User: The target is a DUF3750 domain-containing protein from Cyanobacteriota.

Target sequence: METVVELRAAKIPFIGFIAVHYWYVIIRGKQKDRWEVWQTQSLSQDSWGHLHKNLMPSENGVGNGASWCETIWTDTLGNKLAETIENSPIIYPYNYSYRYFPGPNSNTYVKWILKQANCDYRLSIKGIGQHY

Starting minibinder: DVEARALEILREMARELRELNPDVNDPQFRAQLRELFRGMRPYYKNPEIARAAREALRLLSEKSGTPFF

The two are predicted to dock like this:
Amino acid sequence: METVVELRAAKIPFIGFIAVHYWYVIIRGKQKDRWEVWQTQSLSQDSWGHLHKNLMPSENGVGNGASWCETIWTDTLGNKLAETIENSPIIYPYNYSYRYFPGPNSNTYVKWILKQANCDYRLSIKGIGQHY
Amino acid sequence: DVEARALEILREMARELRELNPDVNDPQFRAQLRELFRGMRPYYKNPEIARAAREALRLLSEKSGTPFF
């Protein structure tokens, strides 16, 4: 079964001209798992502070805004990214901290995953917090 | 590196504001920008960042017709 990892993005309401929210969707056949860091903190089976699995539908943007698929990864890199993402509740250091600037925020998480997986994809400069 | 990111964001904001006319008087727009500028304030000791912030605020103030903050 092939694993596909999508990087999805949406404009942050009102300031979308300079700011986007990034997240991952892991796709295996019909199963889609949305992984993101979000401003709301929760503790549950599928939430580890600000880190959430399937907090909302995979393609939902921010507020009533649209989202788009920015890129995908398949094959070896897709598998490595998915493994890194699925281990992130254990290894991500910022589950319980959230600050829009300088971070840690949603884009901090997305960039951190890319680094852990040795993926050199360059996020948009509108991914505020990615360099935290 | 955070200073470089702050500078990039402020310069991009100014660049976009020269081309766009967002609703700068919308309370939610102002609230979100206030939070962003507040997060950047510790880095204003870097004069390039302070200058970029002043330019972005100047553009916002021109669009609103009053000082933005």
């Amino acid at each position: 079964m092939e694993t596909v990892v999508e990087l999805r993005a949406a404009k942050i309401p009102f300031i979308g001209f300079i700011a986007v929210h990034y997240w991952y969707v892991i796709i295996r056949g019909k199963q889609k798992d949305r992984w993101e860091v979000w401003q709301t903190q929760s503790l549950s089976q599928d939430s580890w502070g600000h880190l959430h699995k399937n907090l909302m539908p995979s393609e939902n943007g921010v507020g009533n805004g649209a989202s788009w698929c920015e890129t995908i990864w398949t094959d070896t890199l897709g598998n490595k990214l998915a493994e890194t993402i699925e281990n992130s509740p254990i290894i991500y250091p910022y589950n319980y901290s959230y600050r829009y600037f300088p971070g840690p925020n949603s884009n901090t998480y997305v960039k951190w995953i890319l680094k852990q997986a040795n993926c050199d994809y360059r996020l948009s400069i509108k991914g505020i917090g990615q360099h935290y | 590196d955070v200073e470089a990111r702050a500078l990039e964001i402020l310069r991009e904001m100014a660049r976009e504001l020269r081309e766009l006319n967002p609703d700068v008087n919308d309370p939610q727009f102002r609230a979100q920008l206030r939070e962003l500028f507040r997060g950047m304030r510790p880095y204003y000791k870097n004069p390039e960042i302070a200058r970029a912030a002043r330019e972005a605020l100047r553009l916002l103030s021109e669009k609103s017709g009053t000082p933005f903050f």

All structures and binding outcomes here are computed predictions, not measurements.

Is Y43L predicted to make this a weaker binder?

Advisor: Not weaker, just about equivalent in the prediction. Y43, on the binder's second helix, rests against target F101. The leucine variant cannot be placed reliably, so whether that contact survives is unclear. Y43 stays.

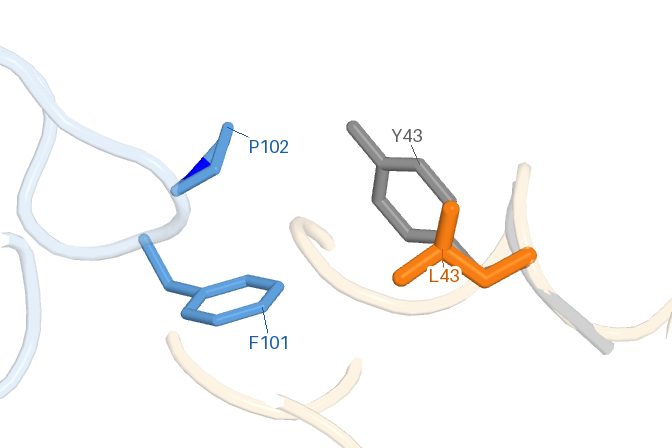
Y43L beside target F101 and P102, with the old side chain gray, the new one orange and target residues blue. Here and below, any dashes link polar atoms that lie close in one sampled model; the discussion ignores those that don't recur across predictions.

User: Is F29R a favourable mutation for predicted binding?

Advisor: No, it is predicted to be unfavourable. F29, on the binder's second helix, lies against target F14 and F17. The variant's binding arrangement is uncertain, but a charged arginine probably suits those nonpolar rings poorly.

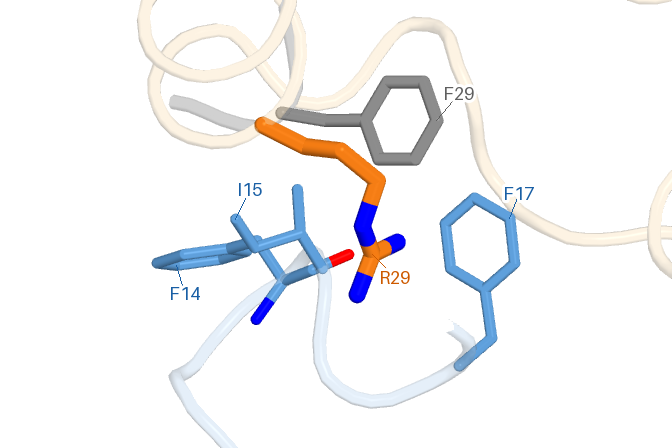
F29R laid onto the earlier design's pose, with target F14, I15 and F17.

User: What happens to binding with E12D?

Advisor: Predicted binding is roughly unchanged, and E12 stays. At this position on the binder's first helix, both glutamate and the shorter aspartate touch target I125. Neither acid offers an isoleucine much nonpolar surface, which may explain the tie.

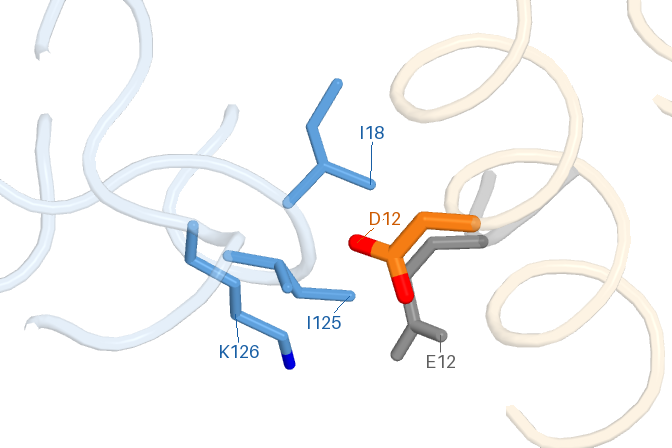
E12D with target I18, I125 and K126.

User: Would the R5L variant be expected to bind less well than the best design so far?

Advisor: Yes, it is predicted to bind less well. R5, on the binder's first helix, leans on target H131. Leucine may lack the reach or polarity to replace it, though the variant's position is too uncertain to confirm that.

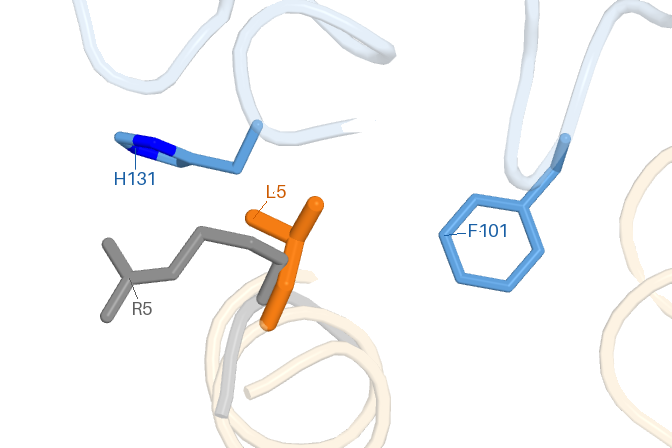
R5L with target F101 and H131.

User: Does I9Y leave the target more firmly bound in the prediction?

Advisor: Yes, the computed binding is firmer. I9, on the binder's first helix, contacts target F101 and I128. Tyrosine keeps target I128, trades F101 for I18 and I125, and hydrogen-bonds to the I18 backbone. Its ring supplies nonpolar surface while its hydroxyl can satisfy a polar backbone group, which plausibly outweighs binder A6 also losing target F101. I9Y is carried forward.

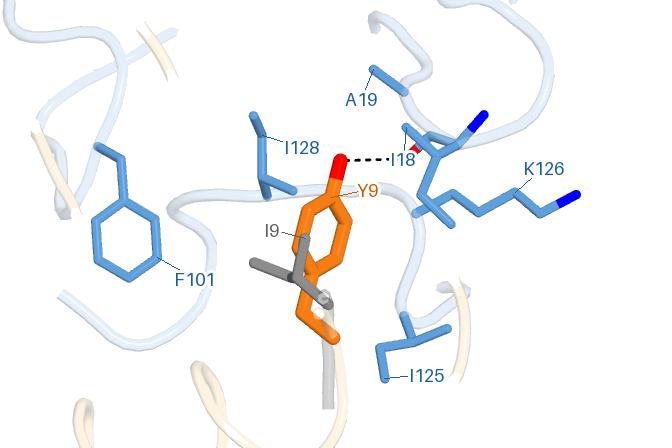
I9Y with target I18, A19, F101, I125, K126 and I128.

User: Does F29K weaken the modelled binding of this new design?

Advisor: Yes, it is predicted to be a far weaker binder. Binder F29 now nestles among target F14, I15 and F17. The lysine variant has no dependable placement, but together with arginine it suggests that this oily patch tolerates positive charge poorly in place of a ring.

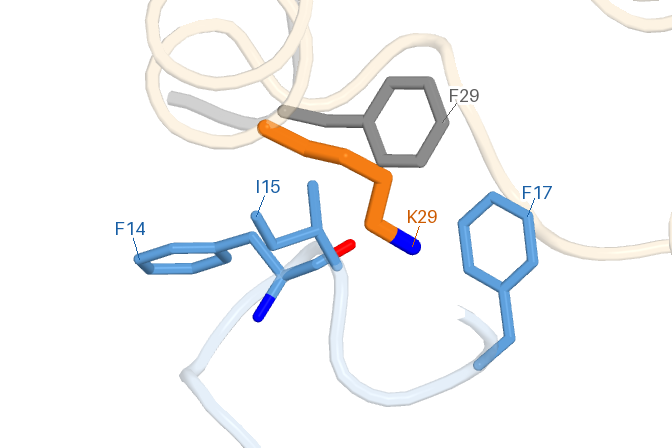
F29K with target F14, I15 and F17.

User: Do the predictions favour V2P?

Advisor: They rate it neutral, so V2 stays. Near the start of the binder's first helix, valine only grazes target F101, P102 and H131, and proline makes no consistent contact. Binder L36 also loses target Y100, and binder Y43 loses target F101, at no evident cost.

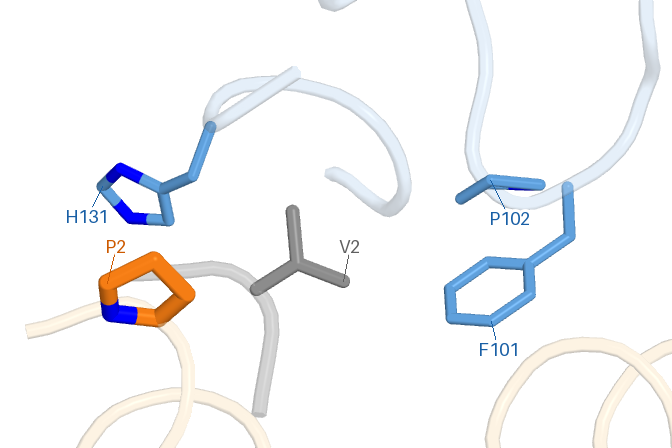
V2P with target F101, P102 and H131.

User: What does M13A do to binding?

Advisor: Predicted binding gets far weaker. M13 reaches from the binder's first helix to target F17 and I18. Alanine's lone methyl group probably leaves a gap against these hydrophobic residues, although there is no trustworthy structure of the variant complex to show it.

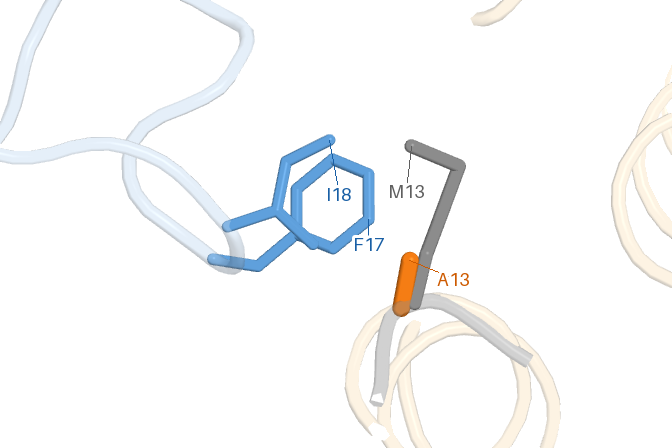
M13A with target F17 and I18.

User: Is the E12F variant predicted to bind less well than the best design so far?

Advisor: No, it is predicted to bind far better. Where glutamate touches target I125, phenylalanine spreads across target I18, I125 and K126. An aromatic ring likely suits the isoleucines and lysine's hydrocarbon stem better than either acid does.

Other contacts shift too. Binder A6 regains target F101, and binder E16 gains target I18 but gives up a salt bridge to target K126. Binder Y9 stops packing against target I18 while keeping its hydrogen bond. E12F is carried forward alongside I9Y.

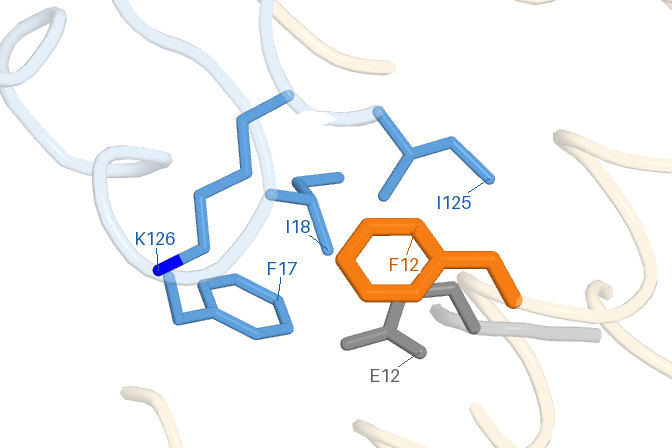
E12F with target F17, I18, I125 and K126.

User: Is the target expected to be held more firmly with L20F?

Advisor: No, about as firmly in the prediction. L20, in the loop between the binder's first two helices, touches target F17, and so does phenylalanine. The larger side chain finds no additional partner, and L20 stays.

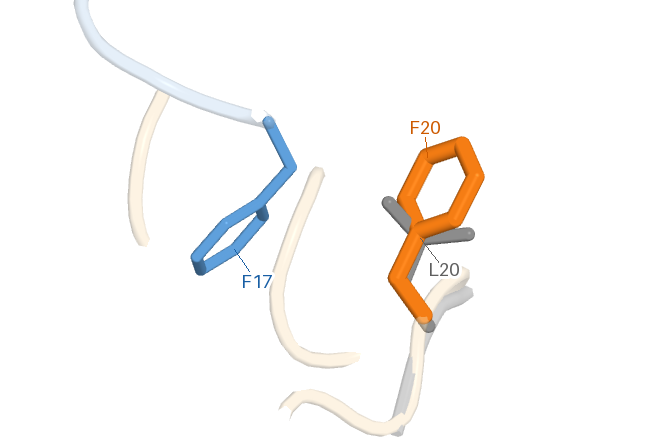
L20F with target F17.

User: Does G39V make for a weaker binder in the prediction?

Advisor: Yes, the computed binding is weaker. G39, on the binder's second helix, only brushes target F101 and P102. Valine presses against F101, while binder V2 gains target F101 and binder Y9 regains packing with target I18. However, binder L36 loses target F101, so the added bulk may disturb a better fit.

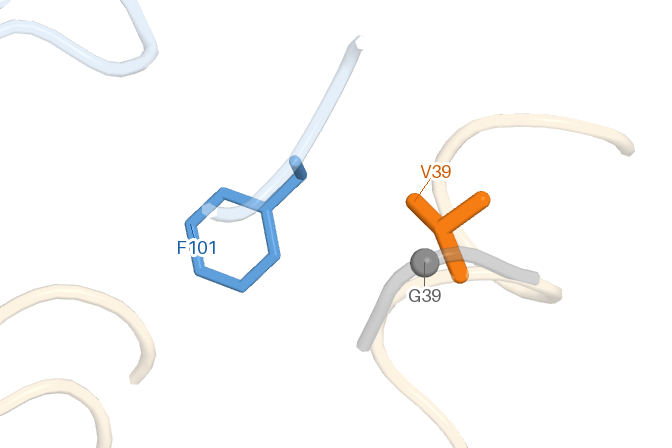
G39V with target F101.

User: Is Q28E favourable for modelled binding?

Advisor: It is predicted to be neither favourable nor harmful. Q28, early in the binder's second helix, meets target F14. Glutamate has a similar shape and keeps that contact despite its charge. Q28 stays.

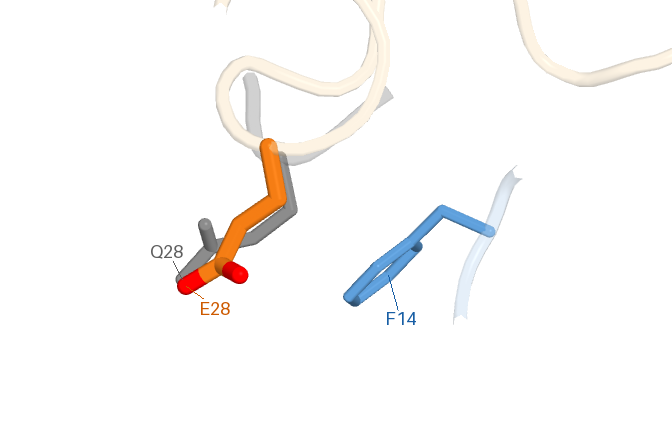
Q28E with target F14.

User: What happens if we go with Y43F?

Advisor: Very little changes in predicted binding. Both rings sit against target F101 and P102, suggesting that the hydroxyl is dispensable here. Binder V2 picks up target Y132 without clear benefit, and Y43 stays.

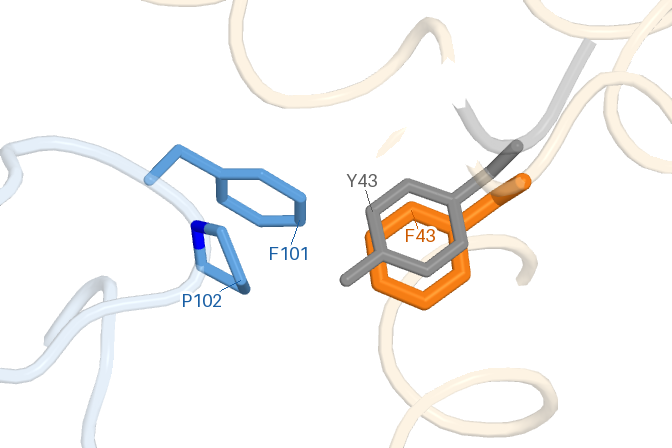
Y43F with target F101 and P102.

User: Would the Q28M variant be expected to bind less well?

Advisor: No, it is predicted to bind about as well, and is not adopted. Methionine touches target F14 just as glutamine does. Amide, acid and nonpolar side chains all fare alike, so this position seems undemanding.

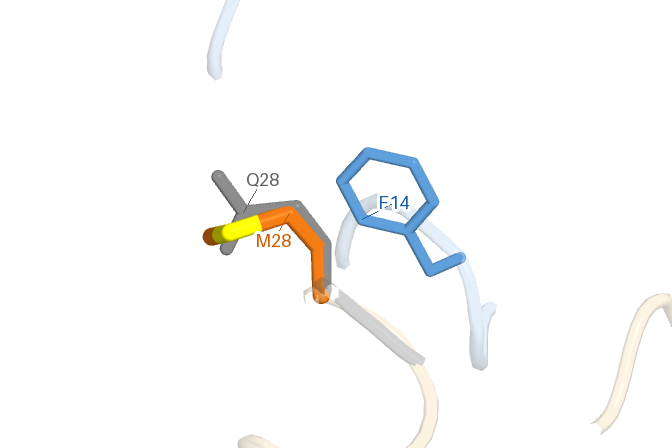
Q28M with target F14.

User: Does E8Y give a firmer predicted hold than the best design so far?

Advisor: No, the predicted hold is far less firm. E8, on the binder's first helix, contacts target I125, as does tyrosine. Elsewhere, binder Y43 loses target F101, but that also happens harmlessly with V2P. The contacts do not explain so large a drop.

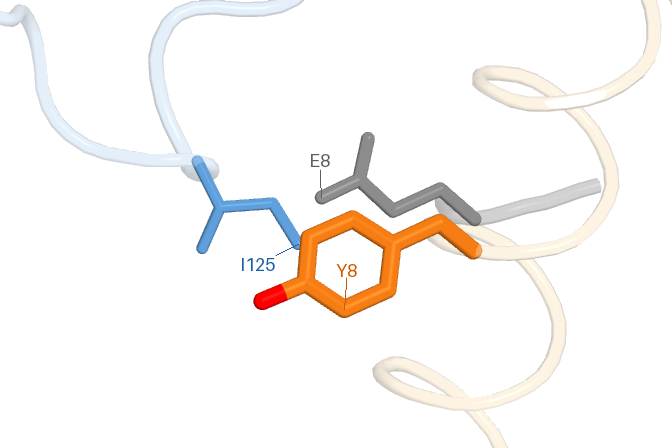
E8Y with target I125.

User: Is G39F predicted to weaken the binder?

Advisor: Yes, modelled binding is weaker. Where glycine skims the surface, phenylalanine reaches target R99, Y100 and F101. As with valine, binder V2 gains target F101 and binder Y9 gains target I18, while binder L36 loses target F101. The repeated pattern suggests that glycine leaves room for that ring to settle against binder L36.

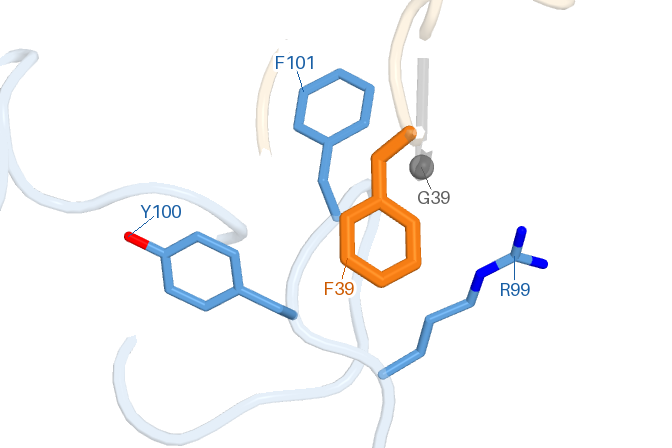
G39F with target R99, Y100 and F101.

User: Which design comes out best, and what does this target want from a binder?

Advisor: The best design carries I9Y and E12F. It is predicted to bind far better than the starting design, with a confidently modelled interface.

Final sequence: DVEARALEYLRFMARELRELNPDVNDPQFRAQLRELFRGMRPYYKNPEIARAAREALRLLSEKSGTPFF

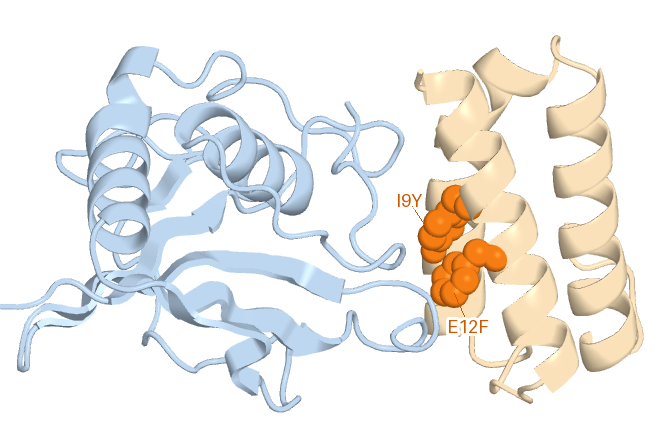
The final complex, with the target pale blue, the binder pale orange and the side chains changed by I9Y and E12F as orange spheres.

The predictions favour a binder that covers the target's hydrophobic loops with well-fitted nonpolar side chains. Both gains lie on the binder's first helix: a tyrosine at 9 that hydrogen-bonds to the backbone of target I18, and a phenylalanine at 12 spanning target I18, I125 and K126.

They also favour keeping the binder's long, nonpolar M13 against target I18, its aromatic F29 among target F14, I15 and F17, and its R5 beside target H131. Binder L36, M40 and Y43 surround target F101, and binder Q32 hydrogen-bonds to the backbone of target P13, though of these only Y43 is varied. Binder positions 2, 20, 28 and 43 accept the mutations tried without gain.

On the binder, the predictions argue against positive charge at 29, alanine at 13, leucine at 5, tyrosine at 8 and bulk in place of G39. Added hydrophobic surface appears to help only where it fits the packing around it.